# Side chain by side chain: a minibinder for a Chitinophaga lipocalin-like protein

Our target was a lipocalin-like domain-containing protein from Chitinophaga. The site was a stretch of β-strands and neighboring loops, where hydrophobic and aromatic side chains lay among polar and charged ones.

The target sequence: MRSLLTSLLLLMLFCSCEKNDVEPAPAIDVTGAWQLSQQLSMPDTVWQNIASGDSAYYVFGSNGQFVFDAKSYHLTGTYKVIPSGDKVKLIVTGKDSVSQYLQVEKLNDTSIRIDDWLIGVNRQQTSRKFILIYK

The starting minibinder, 94 residues long: SLLDVKYGVPNMNTKEKLETIEKYSKIMIDGLKALGVKDAYVDALIKYLEDLLKDVQKAIANGYKISEDDLLVAVAEFQQSIQIYMYIMKKFNQ

Here is the predicted structure of the unmutated complex.
Amino acid sequence: MRSLLTSLLLLMLFCSCEKNDVEPAPAIDVTGAWQLSQQLSMPDTVWQNIASGDSAYYVFGSNGQFVFDAKSYHLTGTYKVIPSGDKVKLIVTGKDSVSQYLQVEKLNDTSIRIDDWLIGVNRQQTSRKFILIYK
Amino acid sequence: SLLDVKYGVPNMNTKEKLETIEKYSKIMIDGLKALGVKDAYVDALIKYLEDLLKDVQKAIANGYKISEDDLLVAVAEFQQSIQIYMYIMKKFNQ
């Protein structure tokens, strides 16, 4: 009798915990500052190095804000991380409420790959390697 | 206009978002096909929009049931598609 009541209480506690344990942590922690190091644009098969003077940066803050900074382009806004197995779906939203969908893949402890669709360079998809500068 | 839709869609409810994406994805697909050009970028955007349209139509057929995350992705894909569509239409200037 006592063990049955204990089991029922544990089940109730487990159900309550399930409301708070919706999903696992993302496979990739994107927070920090990341420097663009290489780029691959379809149909190319060879990664191209980016000179430091032509590089670009993502900063993903723990407060849900982001900065994208490049030589002639500066974008700020908010971001959301959507876990997707061993990858991460990243939605970046500018101040104009226009969103972009990015896919993030971890390459090693200090580098990530970001895939997106670029406008203005006649590309269907561009893959970029980013190197962690700081957290 | 398509620009008005791009900026307005984030403020819509779920039903309005899905119906708007369905409507304008069809319009963009038709416009791209009407160009009659052989271009890998055009073909890729048509495929991208057809996949988006299929997912949106599935959600509509299922009583407008879609997760918040999946809807956020669909809106982002739609807004990005409008940007690429406008670039392509400007490039071919027909």

At the outset, the binder's helix 4 lay against the strands. Its Asp69 formed a salt bridge with target Lys80, its Ala76 nestled against target Ile91, Ser99, Gln100 and Tyr101, and its Gln79 hydrogen-bonded to the target backbone. Helix 1 met target Asp96 and Val98, while helix 3 reached target Trp117, Asn122 and Arg123.

Each variant carried one substitution in the best design so far, which I'll call the parent. All structures and outcomes here were computed rather than measured, so real binding may differ.

## Gln83→Val

The bottom line on Gln83→Val was poorer predicted binding. Gln83, on binder helix 4, had only grazed target Val98, and valine made no lasting contact. Its β-branched side chain may have suited the helix less well, but the contacts alone did not explain the loss. The starting design remained the parent.

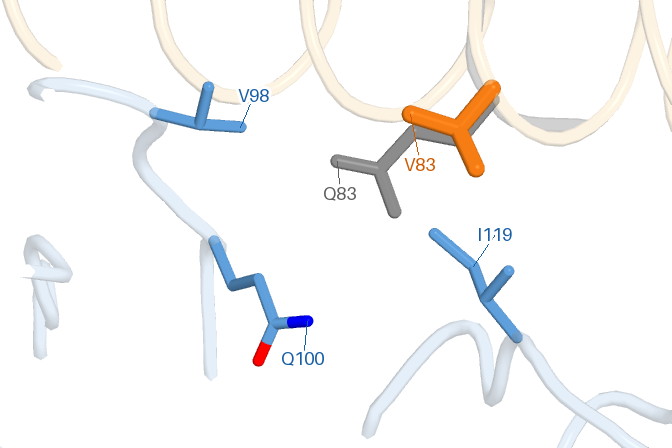
Gln83→Val near target Val98, Gln100 and Ile119, with the old side chain in gray, the new one in orange and target residues in blue. Dashes in these pictures mark polar contacts in a single prediction; the discussion ignores those that don't recur across predictions.

## Tyr7→Asn

The Tyr7→Asn change seemed to hurt predicted binding badly. From binder helix 1, the tyrosine had rested on target Asp96 and Val98. With asparagine, the binder could no longer be placed reliably on the target. A small amide presumably could not cover the surface that the ring had covered, and the substitution was dropped.

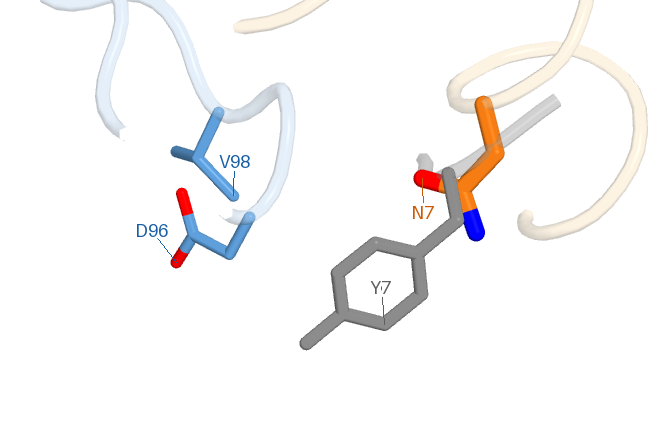
Tyr7→Asn beside target Asp96 and Val98.

## Glu77→Lys

Scoring Glu77→Lys suggested much better predicted binding to the target. The glutamate on binder helix 4 had hardly reached target Tyr101, whereas lysine lay against it. Binder Val73 now met that tyrosine too, and binder Tyr41 gained a hydrogen bond to the backbone of target Gln124. Binder Asp69 also no longer sat near the like charge of target Glu23.

Why might lysine fit? A long hydrocarbon stem with a positive tip generally suits an aromatic ring better than a carboxylate does. This variant became the parent.

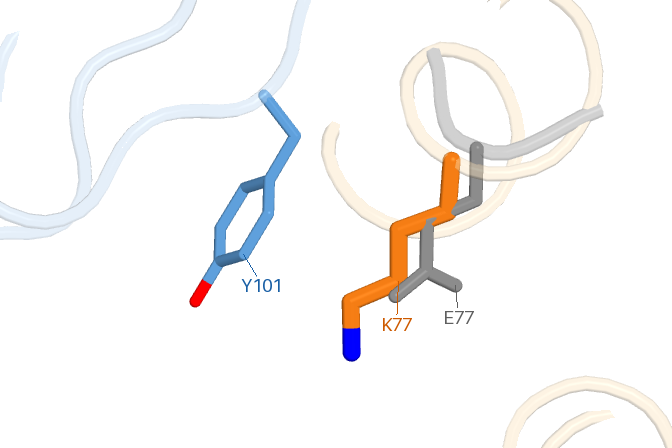
Glu77→Lys beside target Tyr101.

## Gln83→Phe

The Gln83→Phe variant was set against the new parent, and its computed binding was found to be inferior. The binder's glutamine had brushed target Val98 and Gln100, while phenylalanine leaned on target Arg123. Binder Lys6 and Ala76 also picked up contacts with target Val98 and Ile91, respectively. Notice that added contacts did not make a better design, and they left the decline unexplained. Gln83 stayed.

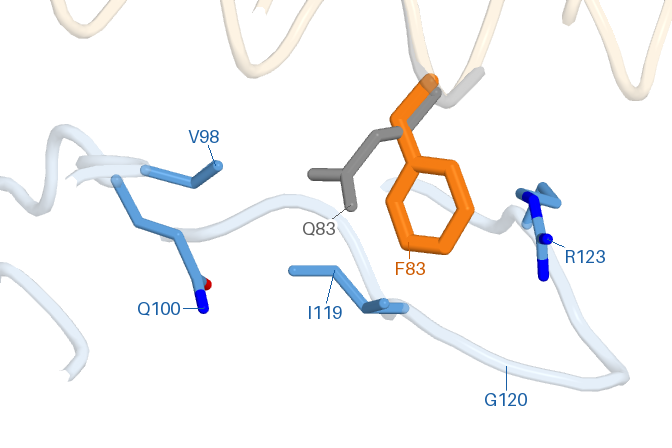
Gln83→Phe among target Val98, Gln100, Ile119, Gly120 and Arg123.

## Lys77→Arg

Lys77→Arg, compared with the parent, was predicted to roughly preserve affinity. Arginine lay against target Tyr101 as lysine had, and binder Tyr41 gained a hydrogen bond to the backbone of target Leu118. Either long, positive side chain apparently suited the ring. The parent kept its lysine.

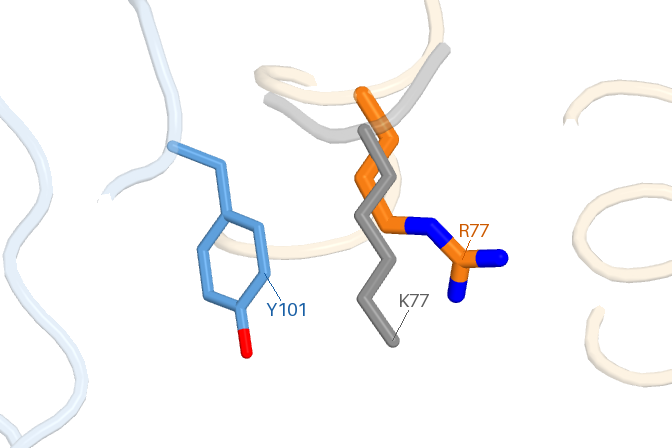
Lys77→Arg next to target Tyr101.

## Met86→Arg

For Met86→Arg, modelled binding was steady. Neither side chain at this position on binder helix 4 held a contact with the target, which probably explained why the added charge mattered so little. Binder Tyr41 lost its hydrogen bond to the backbone of target Gln124 at no evident cost. The substitution was not carried forward.

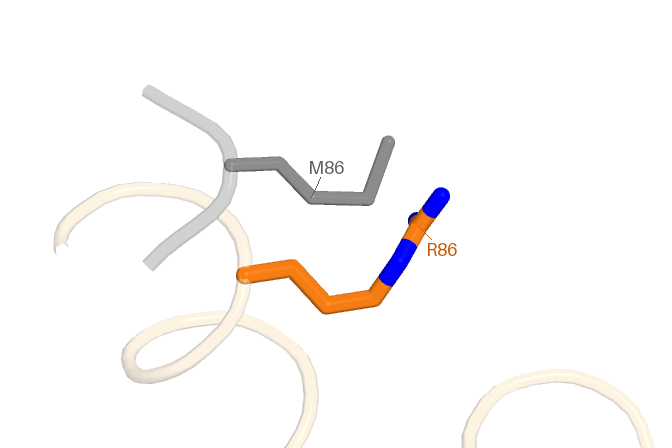
Met86→Arg, with no target residue near enough to be drawn.

## Tyr7→Arg

The verdict on Tyr7→Arg was weaker predicted binding. The binder gave up its tyrosine's packing against target Asp96 and Val98, and arginine found no stable partner, even with that aspartate on offer. Taken with the asparagine result, this suggested that the patch favored a broad ring over a polar or charged replacement. Tyr7 was retained.

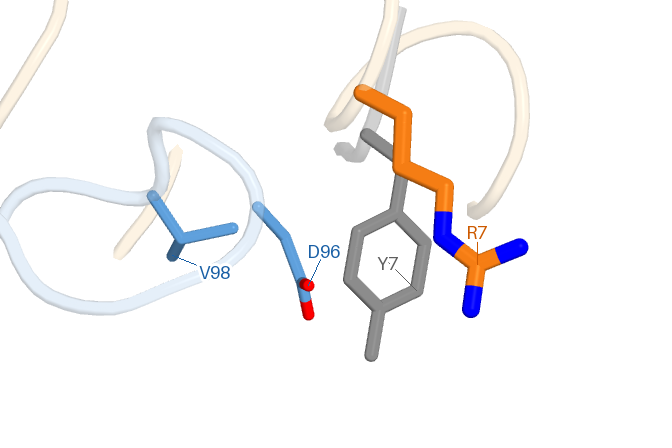
Tyr7→Arg near target Asp96 and Val98.

## Gln83→Leu

The Gln83→Leu change appeared to harm predicted binding. Leucine lost the glutamine's light touch on target Val98 and Gln100 and settled on nothing else. Binder Ala76 gained contact with target Ile91, while binder Tyr41 lost its hydrogen bond to target Gln124. Extra hydrophobicity apparently bought nothing here, and glutamine stayed.

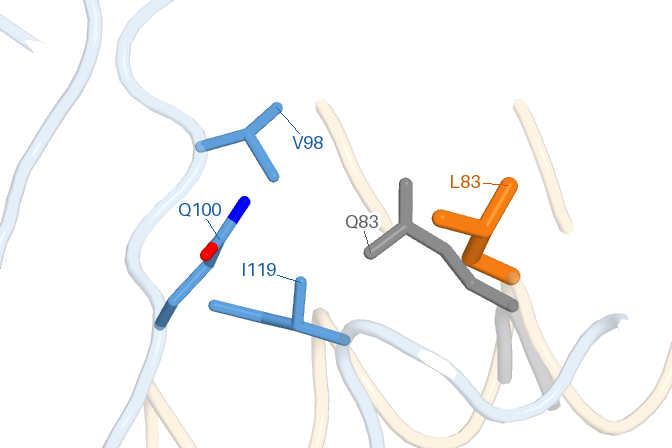
Gln83→Leu near target Val98, Gln100 and Ile119.

## Val73→Tyr

Scoring Val73→Tyr pointed to far poorer predicted binding. Valine, on binder helix 4, had sat against target Tyr101, and with tyrosine no dependable arrangement of the complex emerged. The likeliest reading was that a space suited to a compact hydrophobic group could not take a large ring. The parent stood.

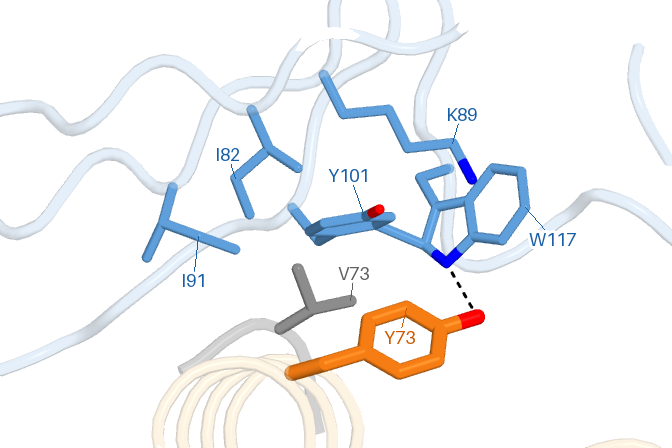
Val73→Tyr among target Ile82, Lys89, Ile91, Tyr101 and Trp117.

## Gln83→Met

Set against the parent, the Gln83→Met variant was practically indistinguishable in computed binding. Methionine kept the glutamine's glancing contact with target Val98, though not the one with Gln100, and binder Tyr41 lost its hydrogen bond to target Gln124. Unlike valine, phenylalanine and leucine, methionine resembles glutamine in being slender and flexible, so shape may have mattered more here than polarity. With nothing gained, Gln83 remained.

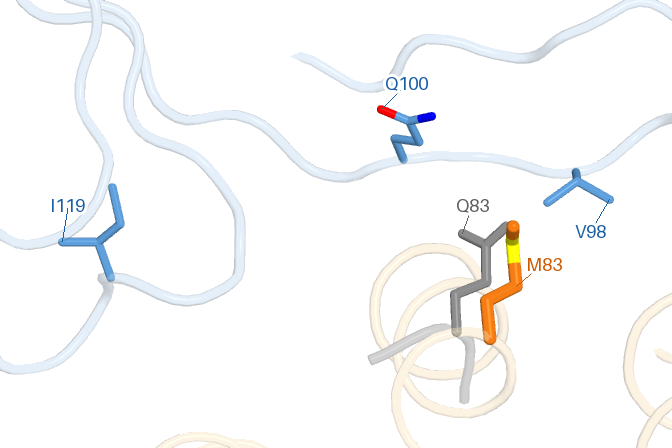
Gln83→Met near target Val98, Gln100 and Ile119.

## Ile84→Val

Ile84→Val, compared with the parent, was expected to leave affinity about the same. From binder helix 4, isoleucine had touched target Trp117 and Ile119, and the shorter valine met target Leu118 instead. Binder Ala76 gained target Gln100 as a neighbor, and binder Ala44 parted from target Trp117. One hydrophobic contact seemed to stand in for another, and the parent kept Ile84.

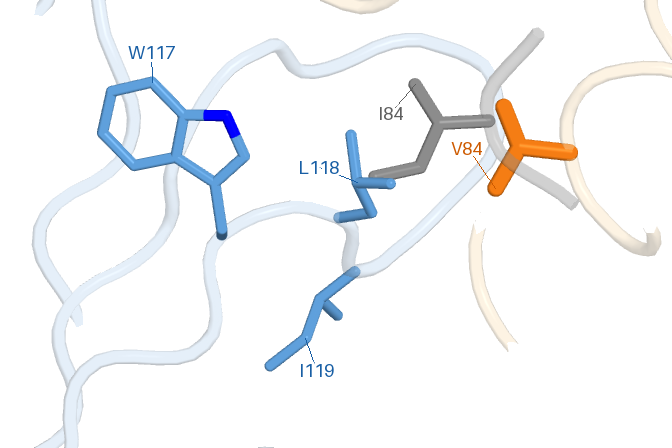
Ile84→Val beside target Trp117, Leu118 and Ile119.

## Ala76→Met

For Ala76→Met, modelled binding was much lower. The binder's alanine had been tucked against target Ser99 and Tyr101, and methionine left the binder without a trustworthy placement. Where helix 4 pressed this closely on the strands, there was probably room for little more than a methyl group. Alanine was kept.

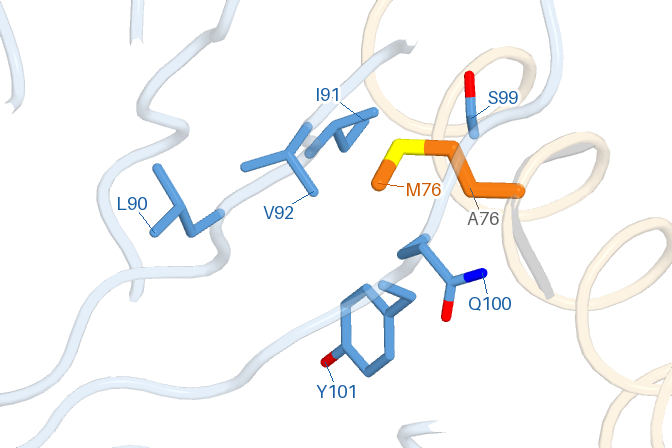
Ala76→Met, laid onto the parent's pose, among target Ile91, Ser99, Gln100 and Tyr101.

## Ile88→Phe

The bottom line on Ile88→Phe was improved predicted binding. Isoleucine, late in binder helix 4, had held no target contact, and phenylalanine only skimmed target Arg123. More happened elsewhere. Binder Tyr41 gave up its packing on target Arg123 and its hydrogen bonds to the backbone of Arg123 and Gln124, and bonded to the backbone of target Met42. Binder Lys6 and Ala76 gained contacts with target Val98 and Ile91, respectively. The benefit may therefore have been indirect, since the ring's own contact hardly explained it. This variant became the parent.

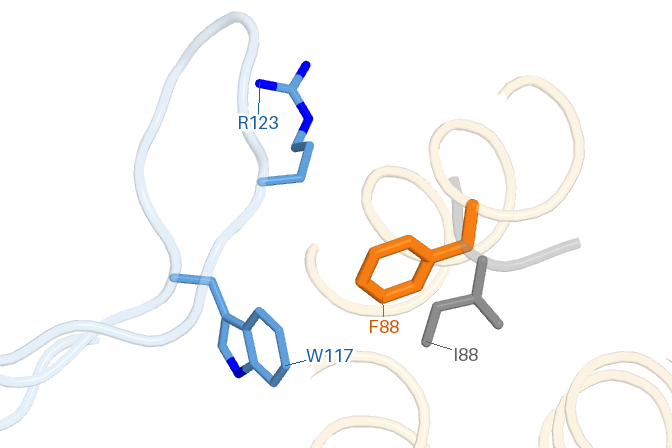
Ile88→Phe near target Trp117 and Arg123.

## Tyr87→Phe

The Tyr87→Phe change seemed to do almost nothing to predicted binding. From binder helix 4, either ring rested on target Asn122 and Arg123, which suggested that the hydroxyl contributed little in this parent. Tyrosine remained.

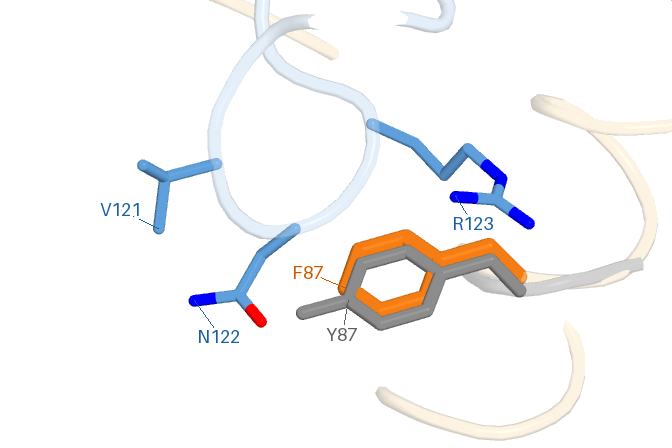
Tyr87→Phe beside target Val121, Asn122 and Arg123.

## Lys6→Tyr

Scoring Lys6→Tyr indicated much weaker computed binding. Both side chains, on binder helix 1, lay against target Val98, so the local contact did not account for the drop. Farther off, binder Ala44 lost target Met42, and binder Gln80 lost its packing on target Gln100. Perhaps the rigid ring nudged the whole binder out of place. Lys6 was retained.

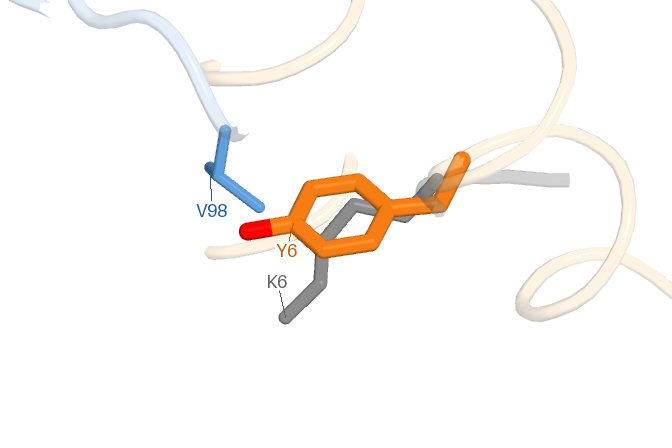
Lys6→Tyr next to target Val98.

## Ile84→Leu

The Ile84→Leu variant was weighed against the parent, and its predicted binding proved much the same. Leucine met target Trp117 and Arg123, just as isoleucine did in this parent. Binder Tyr41 gained contact with target Trp117, while binder Gln80 lost its packing on target Gln100 and its hydrogen bond to target Tyr101. As with valine, the position seemed to tolerate another aliphatic side chain, and the parent was unchanged.

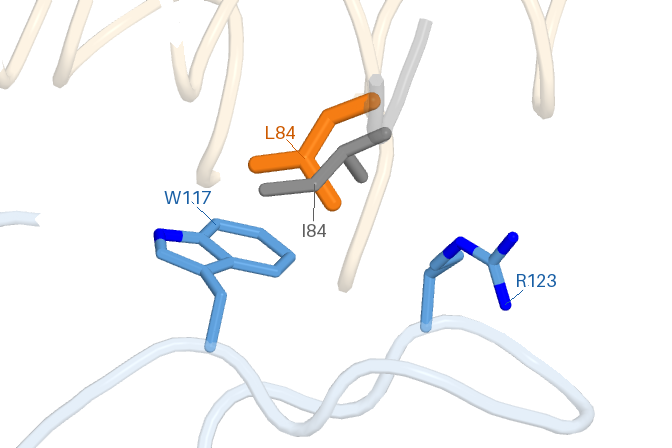
Ile84→Leu beside target Trp117 and Arg123.

## Gln79→Ser

Gln79→Ser, compared with the parent, was predicted to reduce affinity sharply. From binder helix 4, glutamine had hydrogen-bonded to the backbone of target Ser97 and Ser99 while lying across Val98. Serine merely brushed target Val98 and Ser99. Binder Ala44, Gln80 and Tyr87 also lost their packing on target Met42, Gln100 and Asn122, respectively. Serine is polar too, but it was presumably too short to replace an amide gripping the strand. Gln79 stayed.

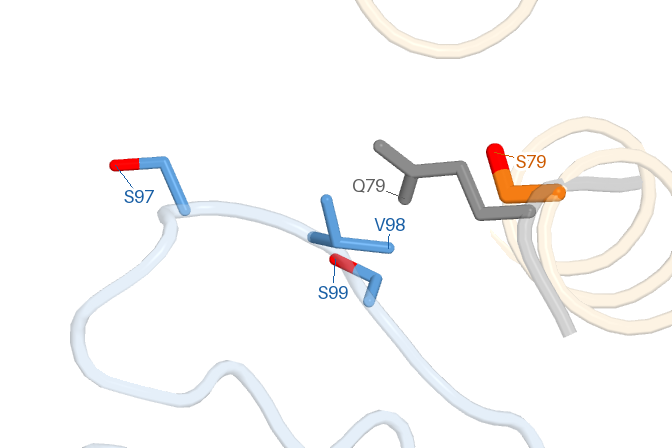
Gln79→Ser along target Ser97, Val98 and Ser99.

## Tyr41→Asn

For Tyr41→Asn, modelled binding was higher. On binder helix 3, tyrosine had hydrogen-bonded to the backbone of target Met42 and rested on Met42, Gln124 and Gln125. Asparagine kept the contacts with the first two and bonded to the backbone of Gln125 instead of packing against it. Binder Ala40 now met target Met42, and binder Ala44 moved from that methionine to target Gln125. The smaller amide probably let the helix settle while satisfying another backbone group. The substitution was kept.

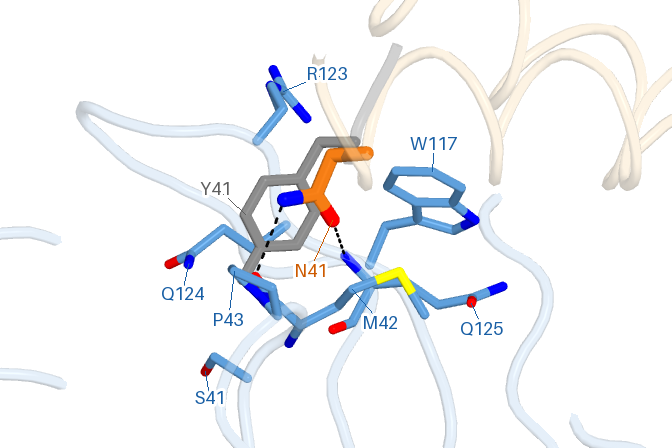
Tyr41→Asn among target Met42, Pro43, Trp117, Arg123, Gln124 and Gln125.

## Tyr41→Asn + Glu77→Lys + Ile88→Phe

The best design overall carried Tyr41→Asn + Glu77→Lys + Ile88→Phe. It was predicted to bind far better than the start, with a confidently modelled interface.

Its sequence: SLLDVKYGVPNMNTKEKLETIEKYSKIMIDGLKALGVKDANVDALIKYLEDLLKDVQKAIANGYKISEDDLLVAVAKFQQSIQIYMYFMKKFNQ

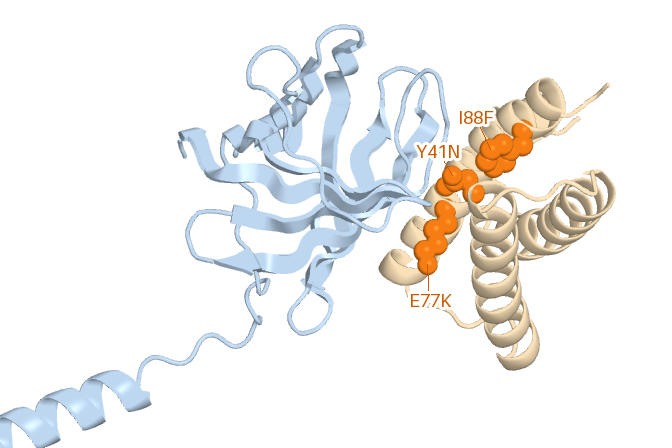
The final complex, with the target in pale blue, the binder in pale orange and the side chains from Tyr41→Asn + Glu77→Lys + Ile88→Phe as orange spheres.

So what did this target want? The predictions favored a helix lying close along its strands, with a tiny side chain at binder position 76, a compact hydrophobic one at 73, and lysine or arginine at 77, all against target Tyr101. They favored amides that reached the target backbone, glutamine at 79 and asparagine at 41, along with binder Lys6 and Tyr7 on target Val98 and phenylalanine at 88. Binder Asp69 and Gln80 added a salt bridge and hydrogen bonds, though neither was varied. Position 84 accepted isoleucine, valine or leucine, 87 took either ring tried, and 83 did best with glutamine or methionine.

The predictions argued against bulk at binder positions 73 and 76, glutamate at 77, a short side chain at 79, tyrosine at 6, loss of the ring at 7, and branched or aromatic hydrophobic side chains at 83.